The target is a CARDB domain-containing protein.

Target sequence: MAVKISGVNLSANTTANIGQAGSNGGTYTVHILNRGTSSAFVQLGVGDSSATFDTSQKLLENTSVGVNESISFSPVVAGGSDYVIGRSTVANVNMVMMGHDE

Starting minibinder sequence: SKKDELRAMRALQLVIQMAQTKNEEEFESDLELFLEVVESGSKSNKELYEIMFEFVEVKAKNFSPKLIKKAKKEFEEIIKKLA

Backbone model:
Amino acid sequence: MAVKISGVNLSANTTANIGQAGSNGGTYTVHILNRGTSSAFVQLGVGDSSATFDTSQKLLENTSVGVNESISFSPVVAGGSDYVIGRSTVANVNMVMMGHDE
Amino acid sequence: SKKDELRAMRALQLVIQMAQTKNEEEFESDLELFLEVVESGSKSNKELYEIMFEFVEVKAKNFSPKLIKKAKKEFEEIIKKLA
């Protein structure tokens, strides 16, 4: 069991990895903050392809985060070497994952 | 390293605690601890600490402009020294 923490500042309409689970998977919490100038709709997912997810891999798809608001989502369970993946409609949305690799 | 990851996790836990507090004295205490943790941290986590501080800045607005200004100055000094 090992701790994991990783984060990203998202560009608008750009899917990116927040982080990657260890080889045995893991369980995480994802924290989201909108530092942009307008309301964001955010997506969160887990998948085995870098910076790419489809509808079946999404845990949040059309979730609103207002300016200077934050939300947290848990549990995020990932399989071995899976990516935890985020996307936002606006720039300057921070996403940070924290938890434990198995 | 694992030690560096534990420090970064500790820092984020303080950010979450700061986000939940309504008491300015508790916020200031947690902020001081956060800065100490970042100061002992690794340059490899610099961007992550910068992302975390943005969460702190949003919450600090609810207390006072003087607190935000002081905290940002101290944070910027600490981050330079990690380089």
């Amino acid at each position: 069991m090992a701790v994991k923490i990783s984060g990203v500042n998202l560009s608008a309409n750009t899917t990116a990895n927040i982080g990657q689970a260890g080889s045995n998977g893991g369980t995480y919490t994802v924290h989201i903050l909108n530092r942009g100038t307008s309301s964001a709709f955010v997506q969160l997912g887990v998948g085995d392809s870098s910076a790419t997810f489809d509808t079946s891999q999404k845990l949040l798809e059309n979730t609103s985060v207002g300016v200077n608001e934050s939300i947290s989502f848990s549990p995020v369970v990932a399989g071995g070497s899976d990516y935890v993946i985020g996307r936002s409609t606006v720039a300057n949305v921070n996403m940070v994952m924290m938890g434990h690799d198995e | 390293s694992k030690k560096d990851e534990l420090r970064a996790m500790r820092a984020l836990q303080l950010v979450i605690q700061m986000a939940q507090t309504k008491n300015e004295e508790e916020f200031e205490s947690d902020l001081e601890l956060f800065l100490e943790v970042v100061e002992s941290g690794s340059k490899s986590n610099k961007e992550l600490y910068e992302i975390m501080f943005e969460f702190v800045e949003v919450k600090a607005k609810n207390f006072s402009p003087k607190l935000i200004k002081k905290a940002k100055k101290e944070f910027e000094e600490i981050i330079k020294k990690l380089a």

All structures and effects on binding described here are a model's predictions, not experimental measurements.

## Variant 1: two positions in helix 3

I51->S/V58->F ranked far worse than the starting design, the first parent. Binder I51 had packed against target V8 and N94, and binder V58 against target L33, R35 and N68. The variant could not be placed reliably. Serine may have removed useful nonpolar surface, or phenylalanine may have been too bulky.

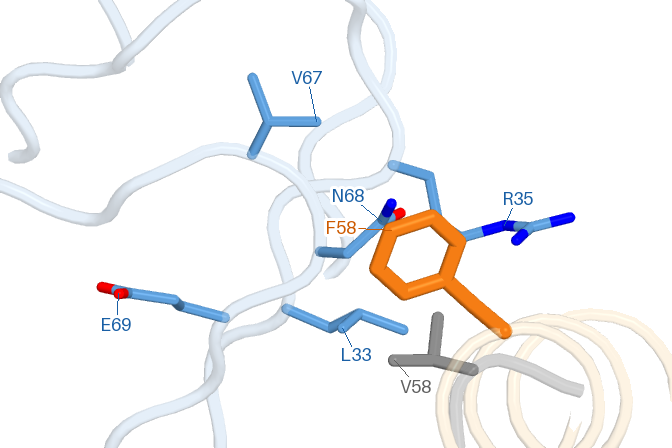
V58->F near target L33, R35 and N68, overlaid on the parent's pose, with the old side chain gray, the new one orange and target residues blue. Each close-up shows one of several predicted models, with close polar atoms joined by dashes; the description keeps to bonds found in a majority of the models.

## Variant 2: position 52

M52->F was computed to be highly unfavorable. The methionine had only grazed target I5, yet with phenylalanine the model found no convincing binding mode. A rigid ring perhaps did not fit where a flexible chain had.

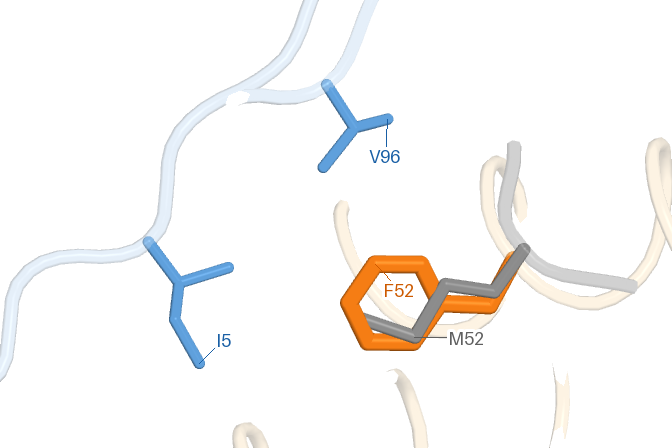
M52->F beside target I5 and V96.

## Variant 3: helices 1 and 3

I16->D/L48->F/V58->A underperformed in silico, and the binder shifted on the target. Binder I16 had packed against target H31, which aspartate merely brushed. Binder L48 had covered target I5, S6 and V96, whereas phenylalanine kept only I5. Alanine at 58 scarcely reached target L33 and N68. Packing thus thinned at every changed site, so none could be singled out.

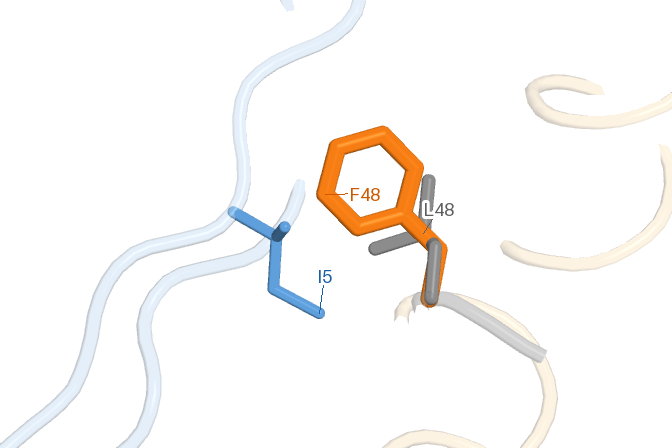
L48->F near target I5, with the parent overlaid on the new pose.

## Variant 4: positions 12 and 54

With L12->F/E54->N, predicted affinity increased greatly, and this variant became the parent. Phenylalanine kept the leucine's contacts with target I5, V96 and M98 and extended to H31. Asparagine gave up the glutamate's salt bridge to target R35 but hydrogen-bonded to that residue's backbone, while retaining a hydrogen bond to target N94.

Binder F55 also gained contact with target V96, although some helix 1 packing was lost. Fuller coverage of the nonpolar patch, the backbone bond, or both could explain the gain.

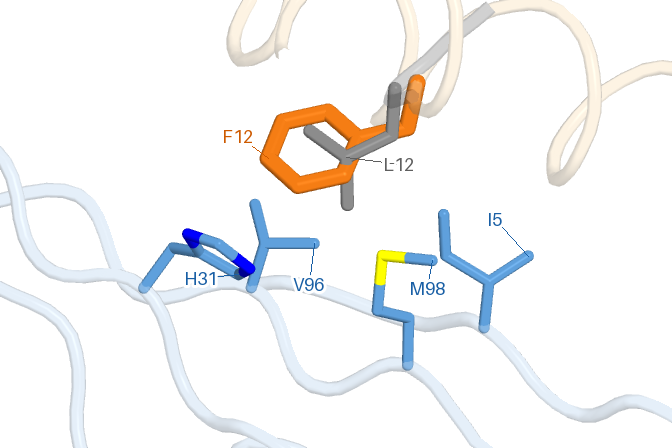
L12->F among target I5, H31, V96 and M98.

## Variant 5: position 8

A8->F made the binder much less likely to bind, by the model. The alanine had lightly touched target I5, and the variant had no dependable pose. There was probably too little room here for a ring.

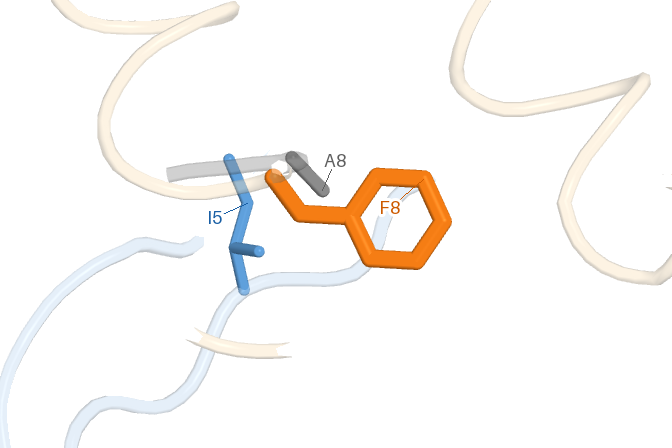
A8->F next to target I5, overlaid on the parent's pose.

## Variant 6: positions 5 and 16

E5->Q/I16->L outperformed the parent in silico and took its place. Glutamine kept the glutamate's hydrogen bond to the backbone of target I5 but no longer packed against V3. Leucine touched target H31 and M98, as isoleucine had. These contacts did not explain the gain, though leucine generally suits a helix better than isoleucine does.

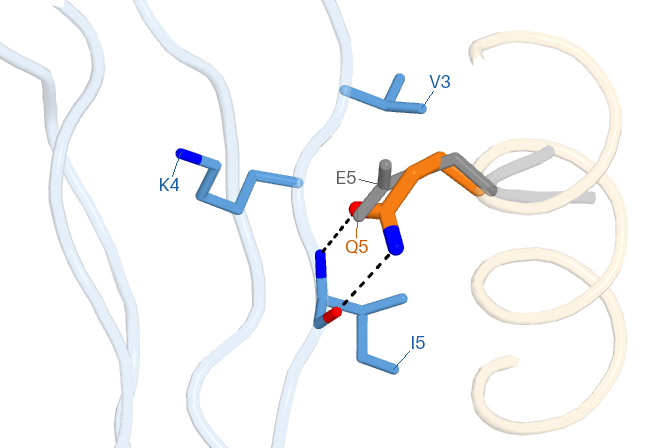
E5->Q beside target V3, K4 and I5.

## Variant 7: two loop positions

S44->E/A83->N ranked worse. Neither binder position made lasting contact with the target before or after. Binder M9 lost its packing against target I5, suggesting an indirect effect, but the cause was unclear.

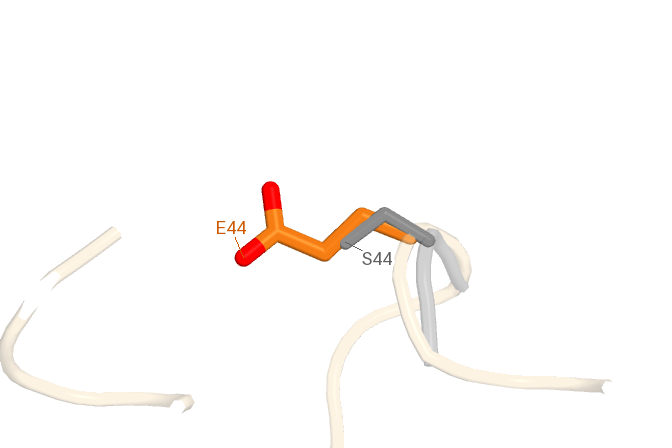
S44->E, with no target residue close enough to show.

## Variant 8: positions 6, 13 and 55

Predicted affinity decreased sharply with L6->E/Q13->D/F55->S. Binder F55 had lain across target H31, I32, L33 and V96, while serine only skimmed L33. Glutamate at 6 loosened the leucine's contact with target V3, and position 13 stayed marginal to target M98. Binder N54 also lost its bond to the backbone of target R35. Removing the ring was the likeliest cause, although that replacement was not tested alone.

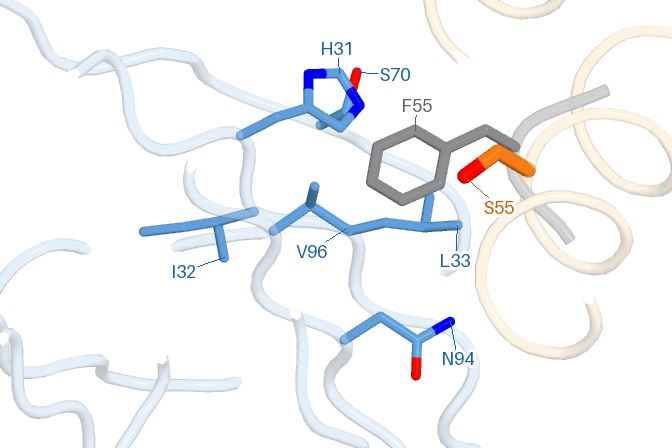
F55->S facing target H31, I32, L33 and V96.

## Variant 9: positions 6, 16 and 48

L6->R/L16->I/L48->R was computed to be strongly unfavorable, leaving no trustworthy pose. In the parent, binder L6 had rested on target V3, L16 on target H31 and M98, and L48 on target I5 and S6. Isoleucine at 16 had been compatible with earlier poses, so suspicion fell on the arginines, which brought charge to largely nonpolar sites.

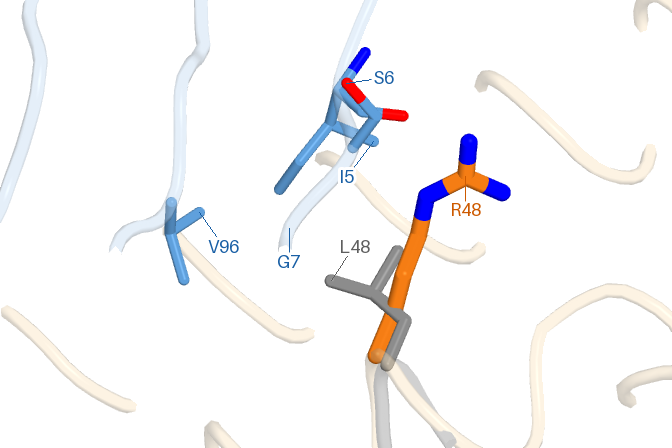
L48->R near target I5, S6, G7 and V96, overlaid on the parent's pose.

## Variant 10: positions 12, 19 and 83

F12->M/A19->F/A83->N underperformed the parent in silico. Methionine preserved the ring's contacts with target I5, H31, V96 and M98. Phenylalanine at 19 just reached target S70, which alanine had not, and position 83 stayed out of contact. Nothing at the interface clearly accounted for the decline.

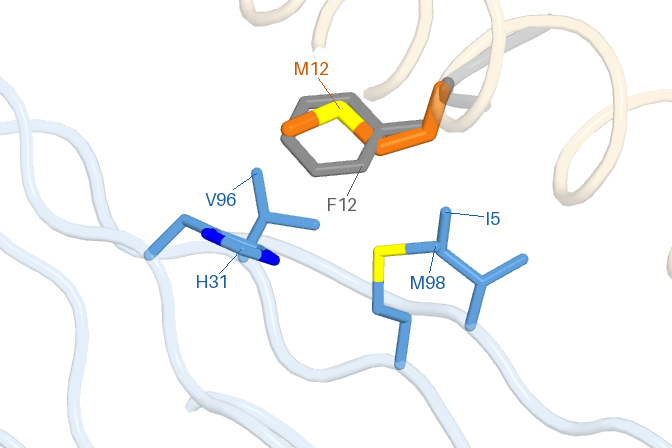
F12->M among target I5, H31, V96 and M98.

## Variant 11: positions 19, 37 and 59

A19->Y/V37->E/K59->Q was more likely to bind, by the model, and was carried forward. Tyrosine added a faint contact with target S70, while glutamine lost the lysine's hydrogen bond to that same serine. Position 37, in helix 2, had no stable target contact in either form. The contacts left the gain unexplained, but suggested that the lysine's bond was dispensable.

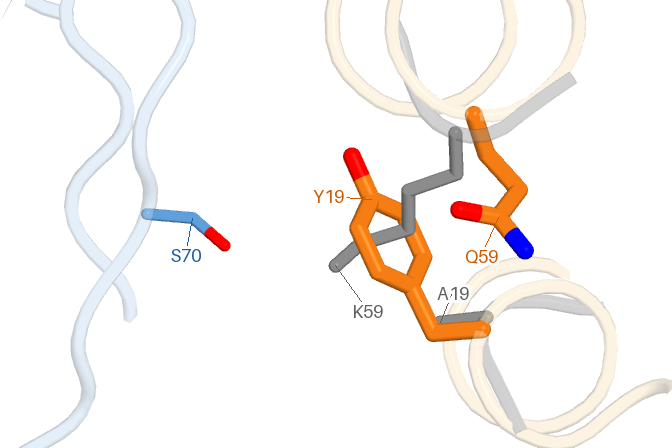
K59->Q and A19->Y near target S70.

## Variant 12: position 12

F12->M on its own ranked better and gave the next parent. Methionine again met target I5, H31, V96 and M98, just as phenylalanine had. Its flexible chain may have fitted that surface more comfortably while still reaching H31, which the original leucine had not. The decline in variant 10 therefore probably came from the accompanying replacements or the different parent.

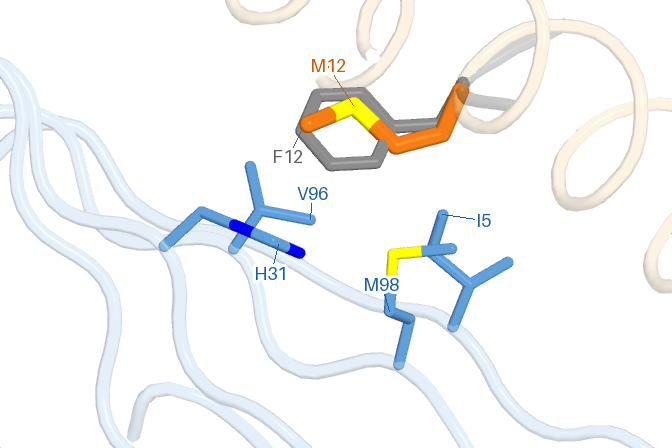
F12->M as a single replacement, with target I5, H31, V96 and M98.

## Variant 13: position 79

I79->L left predicted affinity essentially unchanged, and the parent was retained. Neither side chain at this helix 4 position engaged the target, consistent with a conservative swap outside the interface.

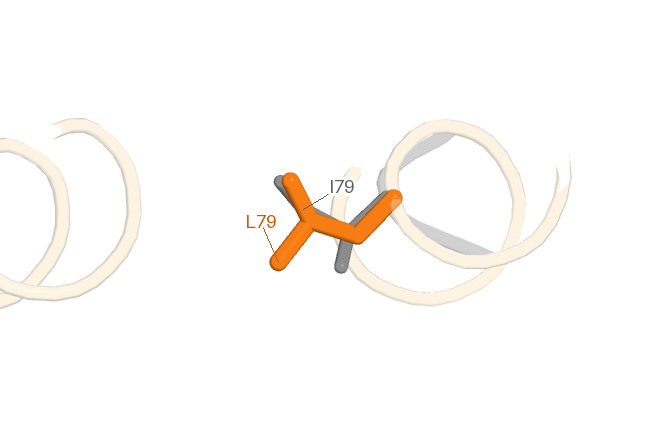
I79->L, with no target residue near enough to draw.

## Variant 14: position 9

M9->L was computed to be unfavorable. Methionine had packed against target K4, M98 and G99. Leucine kept M98 and picked up V3 but lost K4 and G99. The longer, unbranched chain apparently spanned this part of the target better.

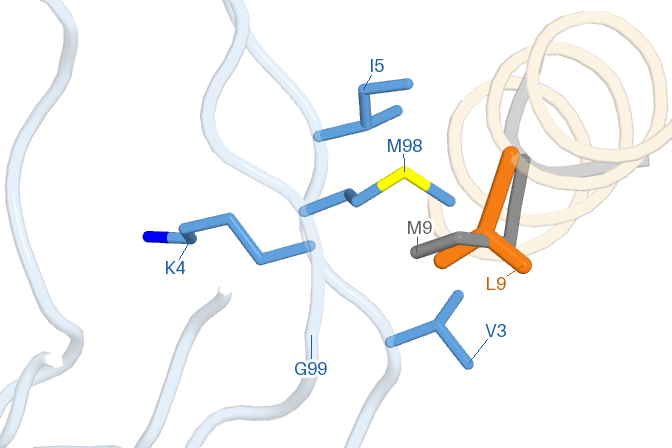
M9->L near target V3, K4, M98 and G99.

## Variant 15: position 40

S40->G ranked about the same as the parent and was not kept. This helix 2 position had no persistent target contact with either residue. Glycine can destabilize a helix, but no clear cost appeared here.

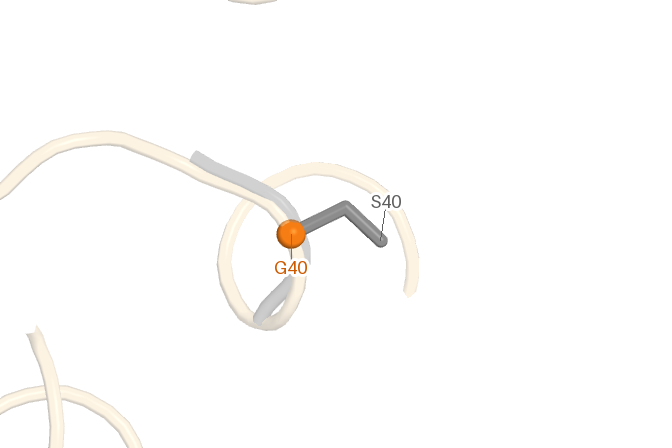
S40->G, with no target residue in range.

## Variant 16: positions 51, 57 and 61

I51->V/E57->M/K61->Q underperformed by a wide margin in silico. Valine still touched target V8 and N94 but lost the isoleucine's contact with G7. Methionine at 57 abolished the glutamate's salt bridge to target R35. Glutamine at 61 removed a positive charge near that arginine, and binder N54 gained packing against target N94, but neither made up the deficit. The lost salt bridge and the shorter side chain at 51 were both plausible causes.

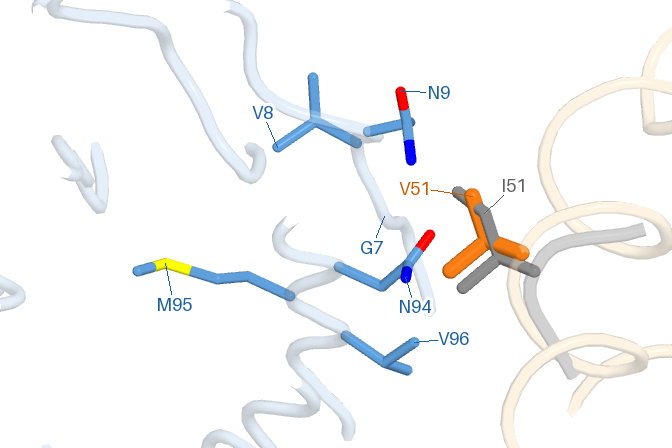
I51->V near target G7, V8 and N94.

## The resulting design

The best design was variant 12, which ranked far better than the start and had a confidently predicted interface. Relative to the start, it carried E5->Q/L12->M/I16->L/A19->Y/V37->E/E54->N/K59->Q.

Final sequence: SKKDQLRAMRAMQLVLQMYQTKNEEEFESDLELFLEEVESGSKSNKELYEIMFNFVEVQAKNFSPKLIKKAKKEFEEIIKKLA

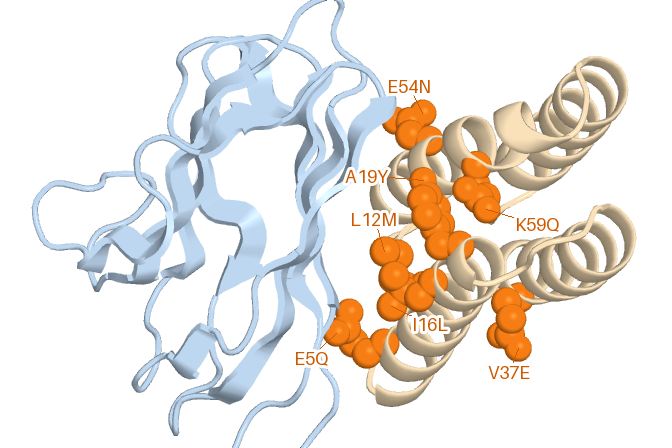
The final complex, with the target pale blue, the binder pale orange and side chains that differ from the start shown as orange spheres.

## What the predictions favor

The predictions favor nonpolar side chains from binder helices 1 and 3 covering the target's strands around I5, H31, L33, V96 and M98. The clearest preferences, from single replacements, were for long, flexible methionines at binder positions 9 and 12. The best design also held an aromatic ring at 55, leucines at 6, 16 and 48, isoleucine at 51 and valine at 58, although these were only ever changed in combination.

Polar contacts bordered this patch. Binder Q5 bonded to the backbone of target I5, N54 bonded to target N94 while packing against R35, and E57 formed a salt bridge with target R35. An acid at 54 appeared unnecessary, whereas the one at 57 seemed worth keeping.

The model argues against phenylalanine at binder positions 8 and 52, even though their original side chains hardly touched the target. Less directly, it also disfavors shrinking the nonpolar contact residues or making them charged, and placing rings at 48 or 58.